Substitutions in a minibinder against a pullulanase all-beta domain

The target is a pullulanase all-beta domain-containing protein from the Terrabacteria group, possibly shown as just one of its domains.

Target sequence: MDLLAHAVVLTSQGIPFLYGGEELLRTKGGNHNSYNAGDSVNRIEWARKAKYREVFDYFKGLLKLRREHPAFRMTTAEQVRKQLVFLPSPKGTVAFLLVGHANGDPWDSILVAYNQTKSSQSIILPDPGRWVVVVNDKQAGTSPVKEGAFVHGDAVLPPLSVMVLFR

Starting binder sequence: SSKKDKKALQKAAEKQFKEFQKFIDKLEEKVDSSEDEEEFFKDLLGDFPGANPPDAILSAIWMIFIAPIILLASS

Co-folded model of the target and the binder:
Amino acid sequence: MDLLAHAVVLTSQGIPFLYGGEELLRTKGGNHNSYNAGDSVNRIEWARKAKYREVFDYFKGLLKLRREHPAFRMTTAEQVRKQLVFLPSPKGTVAFLLVGHANGDPWDSILVAYNQTKSSQSIILPDPGRWVVVVNDKQAGTSPVKEGAFVHGDAVLPPLSVMVLFR
Amino acid sequence: SSKKDKKALQKAAEKQFKEFQKFIDKLEEKVDSSEDEEEFFKDLLGDFPGANPPDAILSAIWMIFIAPIILLASS
Repeated sequence: MDLLAHAVVLTSQGIPFLYGGEELLRTKGGNHNSYNAGDSVNRIEWARKAKYREVFDYFKGLLKLRREHPAFRMTTAEQVRKQLVFLPSPKGTVAFLLVGHANGDPWDSILVAYNQTKSSQSIILPDPGRWVVVVNDKQAGTSPVKEGAFVHGDAVLPPLSVMVLFR
Repeated sequence: SSKKDKKALQKAAEKQFKEFQKFIDKLEEKVDSSEDEEEFFKDLLGDFPGANPPDAILSAIWMIFIAPIILLASS
């Protein structure tokens, strides 16, 4: 029930997420329409700093994960119903599995978790074995993250973050 | 009647989800062919005035991870 509500809320907030930086823009100028040409110059200079590189690498990693892993490319409701399983998770979080080599994926099980809260939240892993983290708040891709890549028992999600694990 | 409307909604949601997949496929081609991250985001964000590179991450999270939940919820 909360999972369906989460899906609706996240869908409704898609446009707000696209403009997630507007609060920073409001603090600086308050009216980005009046700074259209100046906004373009500022975004180019901002993009040449370390943040632009980090965002591009993370974005590229997410797309690589999707491209290499068909589990993220299911296209029918029947297939999703068969292979997507929601997990119990704290309020303000969503967690689900893609199971059974979903859509022919080489990974047996994939866990996706999203923490919408401003505090760290823990997701209980469904199996006692080792899970491998490929997406966290700093890195995204198909390889284990540099720090905290191997987890057992539970996964600790930082505030306002996503995590993807496989086994 | 209500079963008929539910199936029609589900079919429309599946069609919309396939269109999302085609859009993401085009993004992957742009990323693969791009050697300049600044030009990539400048081109991408030009369609969405006021958007910035962190918004592109949120959009990707949405399209890859959240869209299947929407498809399931529509069924």

Every structure and binding effect described here is computed, and none is measured.

E28S+E38D is predicted to make no real difference, so the starting binder remains the template, the best design so far and the base for the next mutant. Binder E28 lies against target L63 and R67 and forms a salt bridge with R66, whereas serine only grazes L63 and R67. In the second helix, E38 pairs with target R48 and touches Y52, but the shorter aspartate holds neither. The binder repositions, and the lost contacts do not explain the unchanged outcome.

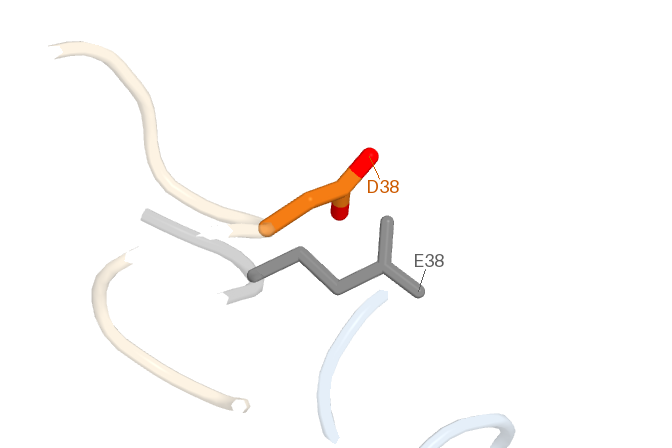
E38D with the old binder overlaid on the new pose, old side chain gray and new orange; target residues, blue in the close-ups, are too distant to appear here. Here and below, any dashes link polar atoms that lie close in one sampled model; only those that persist from model to model count as bonds in the text.

Q10E is predicted to bind better and becomes the template. This position in the first helix rests against target A77 with either side chain. Glutamate keeps the size of glutamine but adds a negative charge, and as the binder adjusts its position, it forms a salt bridge with target R81. That pairing is the likely source of the gain.

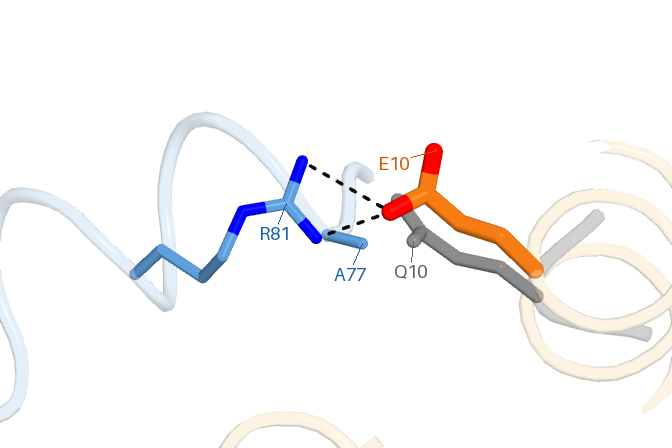
Q10E near target A77 and R81, with the old binder overlaid on the new pose.

With E37P+W62F, predicted binding improves greatly, and both substitutions enter the template. P37 gives up the glutamate's salt bridge to target R53 but still sits against Y52, R53 and F56. Proline often suits the start of a helix, and here it may steady the second one. In the third helix, the smaller F62 keeps the tryptophan's contact with target A7 and loses Y114. The binder reseats, bringing its L58 against target I15. A better overall fit is plausible, but neither substitution can be credited alone.

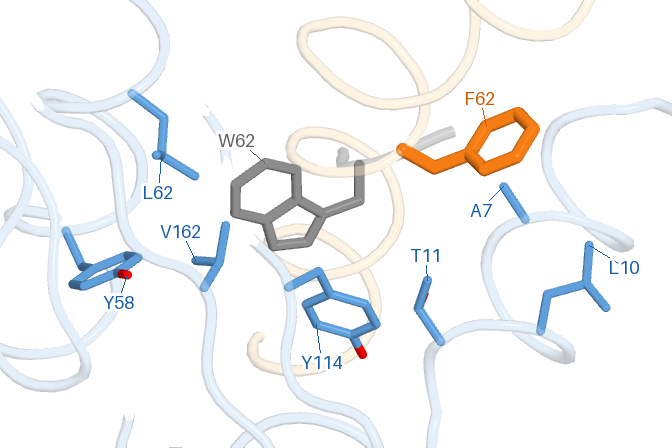
W62F among target A7, L10, T11, Y58, L62, Y114 and V162.

Q21Y+F41Y is predicted to be very harmful, and the template stands. Binder Y21 trades the glutamine's hydrogen bonds with target R66 for contact with R73 and T75 and a hydrogen bond to the M74 backbone. Binder F41 nestles among target Y52, V55, F56 and F59. Tyrosine there hydrogen-bonds to the target backbone but loses V55 and F59, and the salt bridge from binder E38 to target R48 also breaks. The new polar contacts apparently cannot replace the old fit, although either substitution could be responsible.

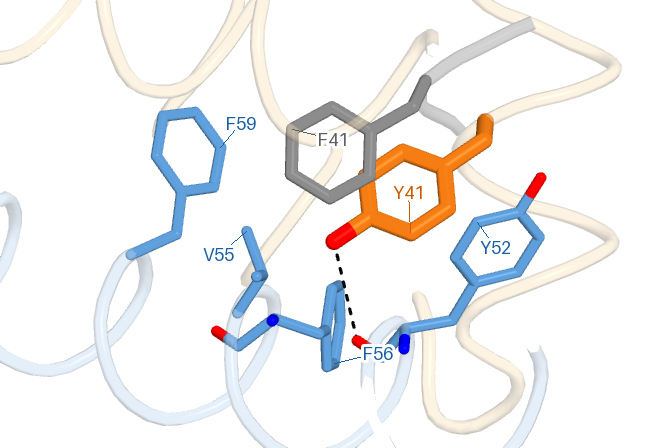
F41Y beside target Y52, V55, F56 and F59.

I24L+V31H is predicted to bind much worse and is dropped. Leucine at binder position 24 touches target R66 just as isoleucine does. The larger change is at the end of the first helix, where V31 fits against target F56, F59, K60 and L63. Histidine keeps only a backbone hydrogen bond with K60, and the binder moves. Losing that nonpolar fit is the likelier cause, but this pair cannot establish it.

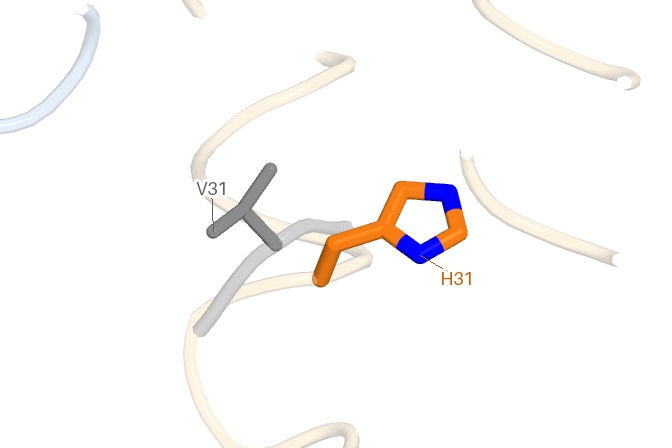
V31H with the old binder overlaid on the new pose and no target residue near enough to draw.

For L58R+I64M the prediction is worse binding, so neither is kept. Binder L58 touches target T11 and I15, while arginine lies along target Y58 and hydrogen-bonds to the D137 backbone. Binder I64 sits against target L62, R66 and F72, and the more flexible methionine finds no lasting contact. Both substitutions are in the third helix, and either could account for the altered seating and the decline.

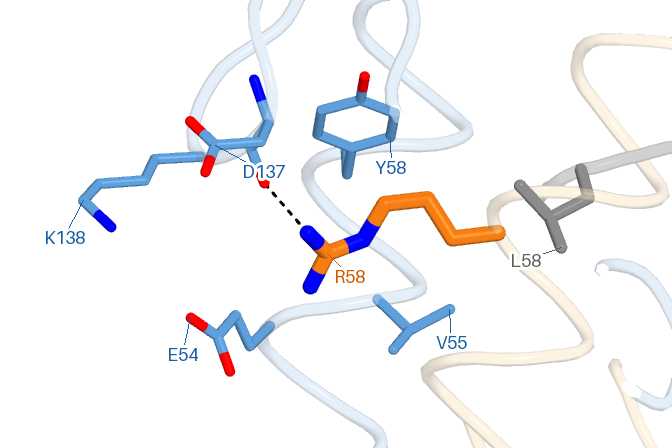
L58R near target E54, V55, Y58, D137 and K138, with the old binder overlaid on the new pose.

E28K+L44M is predicted to be strongly harmful and is set aside. Binder K28 still lies against target L63 and R67, but the salt bridge to R66 is gone, as is the one from binder D32 to target R67. Binder L44 only brushes target F59, and methionine makes no stable contact. Since the mutant with serine at 28 is tolerated, a positive charge beside two arginines may matter more than the missing bridge. L44M could also contribute.

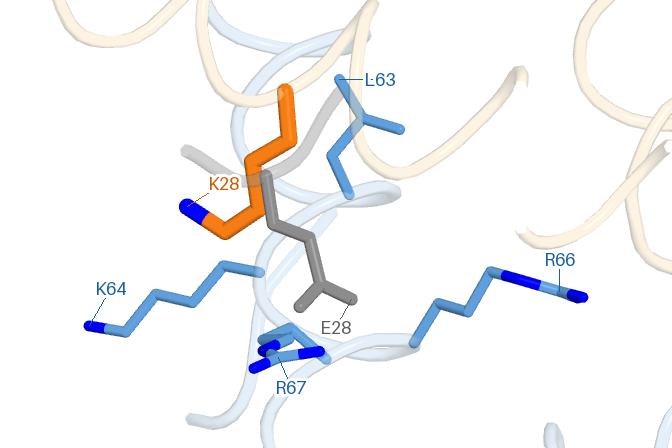
E28K beside target L63, K64, R66 and R67.

L44R+L71I lowers predicted binding sharply, leaving the template unchanged. Binder R44 makes no lasting target contact, and it places a charge where leucine borders the nonpolar target F59. Near the end of the third helix, I71 loses the leucine's contact with target A77, perhaps because isoleucine branches closer to the backbone. Binder F41 also parts from target F59, and binder Q21 loses a hydrogen bond to target R66. The share of each substitution is unresolved.

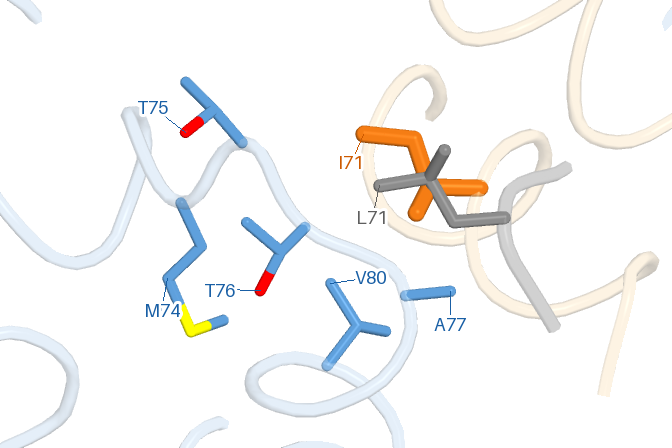
L71I near target M74, T75, T76, A77 and V80.

F40L alone is predicted to bind far worse and is not retained. From the second helix, the phenylalanine ring reaches both target F56 and F59, while leucine reaches only F56. As the binder moves, its F41 loses target Y52 and its A56 loses target F59. New contacts from binder I61 and F62 do not compensate. This aromatic patch seems to need a broad ring, and a smaller nonpolar side chain falls short.

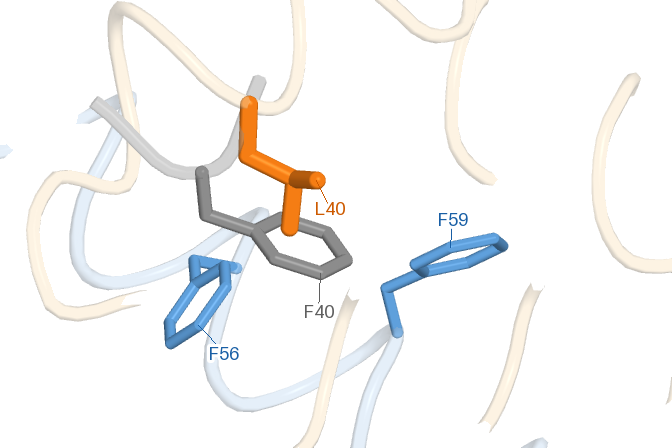
F40L beside target F56 and F59.

S34Y+S59N is predicted to do considerable harm, and the template is kept. Binder S34, in the loop after the first helix, skims target F56, but tyrosine finds no steady partner. In the third helix, N59 gains a contact with target T11 that serine lacks. Meanwhile binder V31 and A56 both lose target F59. The larger side chains may push the binder out of place, although their own contacts do not explain the outcome.

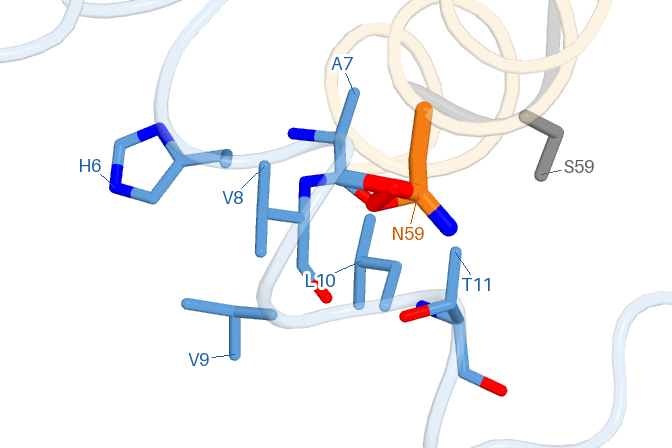
S59N near target H6 through T11, with the old binder overlaid on the new pose.

K18P+F20M gives much worse predicted binding and is discarded. Binder K18 rests against target T75, and proline loses that contact. Position 20 has no stable target contact with either side chain. Proline in the middle of a helix removes a backbone hydrogen bond and may distort it, which would fit the loss of contacts from binder Q21, D25 and E28 to target R66. F20M might also disturb the binder's internal packing.

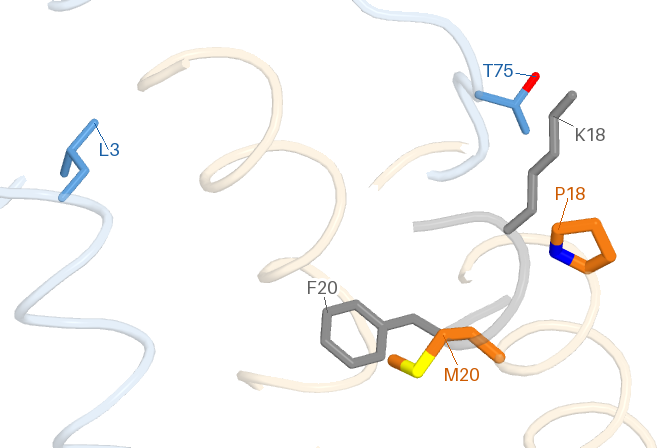
K18P+F20M with target L3 and T75.

I24L+L58R is predicted to be helpful, and the pair joins the template. Binder L24 keeps the contact with target R66. Binder R58 leaves the leucine's partners, target T11 and I15, to touch S12 and form a salt bridge with E22. Binder P54 also gains target Y19 and E22, and binder I57 gains target F17. The salt bridge is an attractive explanation, though it is not isolated. Arginine makes different contacts in the poorer L58R+I64M mutant, so its value seems to depend on how the third helix sits.

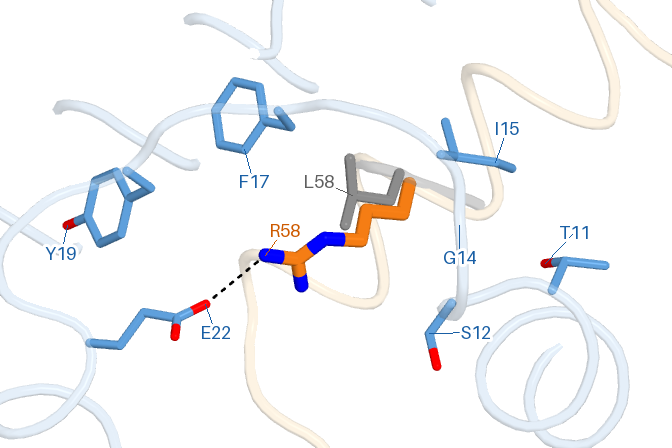
L58R among target T11, S12, G14, I15, F17, Y19 and E22.

F41I is predicted to be severely harmful and is not adopted. Isoleucine still touches target Y52, V55 and F56, but it misses F59, and the binder takes a different pose. Like the earlier tyrosine, it fails to span the patch as phenylalanine does. Being nonpolar is apparently insufficient at binder position 41, where shape and reach also seem to matter.

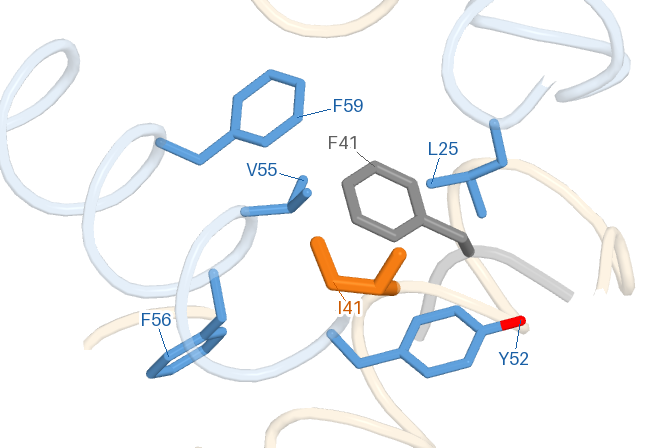
F41I near target L25, Y52, V55, F56 and F59.

V31H on its own is predicted to bind much worse, so valine stays. Histidine again exchanges close contact with target F56, F59, K60 and L63 for a backbone hydrogen bond with K60. The displaced binder loses the contact between its L27 and target F59, and its E35 comes near the like-charged target D57. This supports V31H as the main liability in the earlier I24L+V31H mutant, probably because the site suits a compact nonpolar side chain.

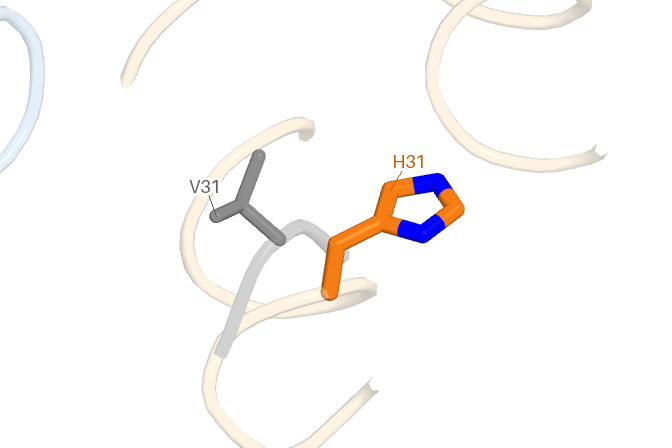
V31H with the old binder overlaid on the new pose and no target residue within drawing range.

F48L+P68I weakens predicted binding greatly and is left behind. Binder F48, in the loop before the third helix, touches target H6, and leucine does not. Binder P68 lightly brushes target V80 and L84, whereas isoleucine grazes T11 instead. Binder P53 also loses target Y52 and V55. Replacing a proline within the third helix may change its shape, but the effect cannot be separated from that of the missing ring.

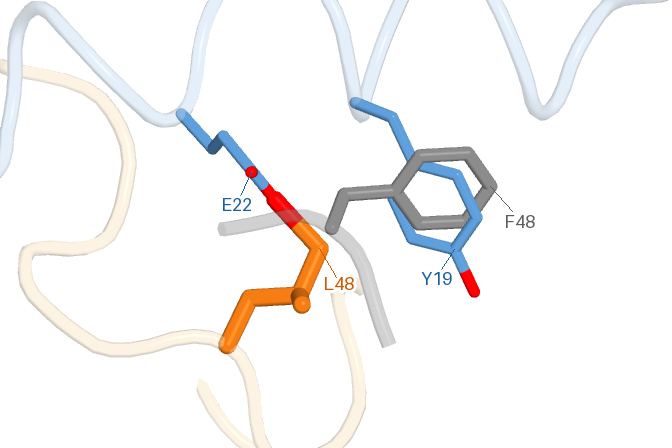
F48L near target Y19 and E22, with the old binder overlaid on the new pose.

A56I+S59T is predicted to bind far worse, and the template holds. Binder position 56 touches target F59 as either alanine or isoleucine, but with the bulkier residue present, binder F41 loses F59. In the current template, binder S59 rests against target V8 and hydrogen-bonds to its backbone and to T11. Threonine keeps none of this despite its hydroxyl. Both substitutions add a branched side chain to the third helix, which suggests crowding at one or both sites.

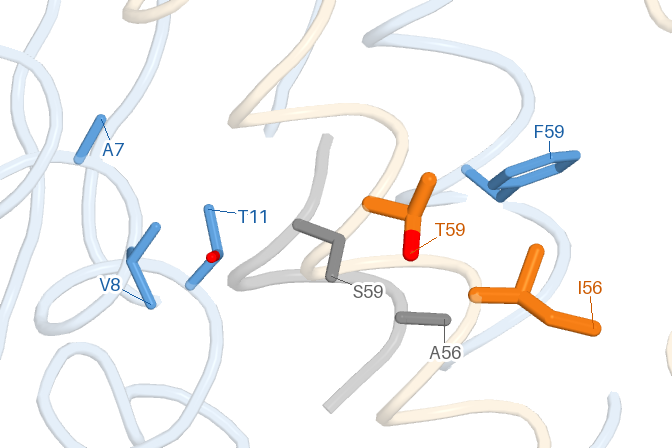
A56I+S59T near target A7, V8, T11 and F59.

Q21W+E38W is predicted to cause a large loss of binding and is not carried forward. Binder W21 spreads over target R66, R73 and T75 without the glutamine's hydrogen bonds to R66. Binder W38 lies against target R48 and Y52 but cannot form a salt bridge. Farther away, binder R58 loses its pairing with target E22. The large rings may unseat the binder, and neither can be blamed alone.

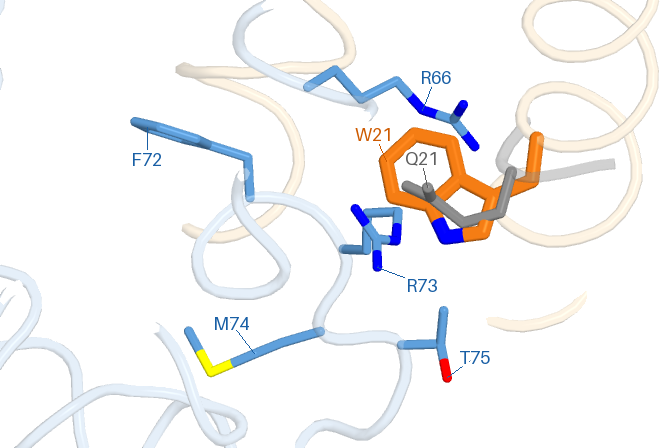
Q21W beside target R66, F72, R73, M74 and T75.

E38Y+F41D is predicted to be highly harmful, so the template is unchanged. Binder Y38 touches target K49 and Y52 in place of the salt bridge with R48. Binder D41 only skims target Y52, abandoning V55, F56 and F59. A short, charged side chain is a poor match for that nonpolar patch. F41D is the likelier cause, since F41I is harmful alone and an earlier mutant tolerates losing the R48 bridge.

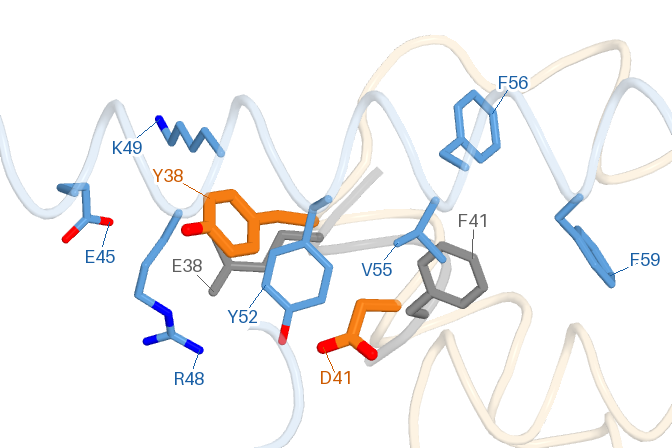
E38Y+F41D near target E45, R48, K49, Y52, V55, F56 and F59.

The best design overall is Q10E+I24L+E37P+L58R+W62F. It is predicted to bind far better than the starting binder, and its modelled interface is a confident one.

Final binder sequence: SSKKDKKALEKAAEKQFKEFQKFLDKLEEKVDSSEDPEEFFKDLLGDFPGANPPDAIRSAIFMIFIAPIILLASS

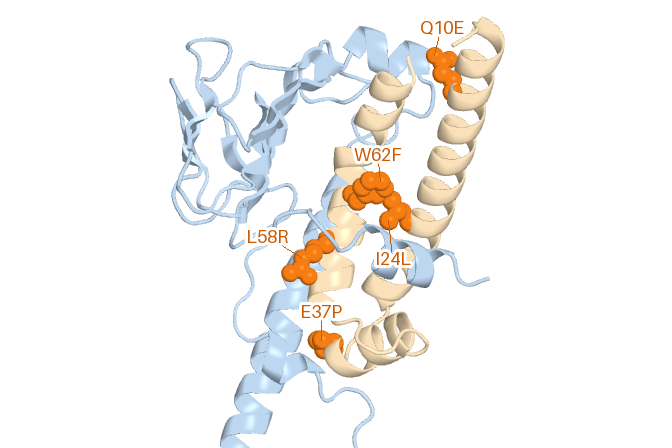
The final complex, with the target pale blue, the binder pale orange and the side chains that differ from the start as orange spheres.

The predictions favor a binder that closely covers the nonpolar patch around target Y52, V55, F56, F59 and L63. The clearest preferences, each supported by a single substitution, are for a compact valine at binder position 31 and phenylalanines at 40 and 41. Along the third helix, the favored design sets nonpolar I57, I61, F62, I64 and F65 against a surface that includes target I15, F17, L62 and F72. It keeps small residues at binder positions 56 and 59, although that evidence comes from paired substitutions.

Around this core, the predictions favor complementary charge, most directly glutamate at binder position 10 facing target R81. Binder Q21, D25, E28 and D32 supply hydrogen bonds and acidic partners for target R66 and R67, though the bridge from E28 appears dispensable. Binder P37 with F62, and L24 with R58 reaching target E22, are favored as pairs. The predictions argue against histidine at 31 and smaller side chains at 40 or 41. Less directly, they disfavor polar groups at 41, positive charge at 28, large rings at 21 and proline in the middle of the first helix.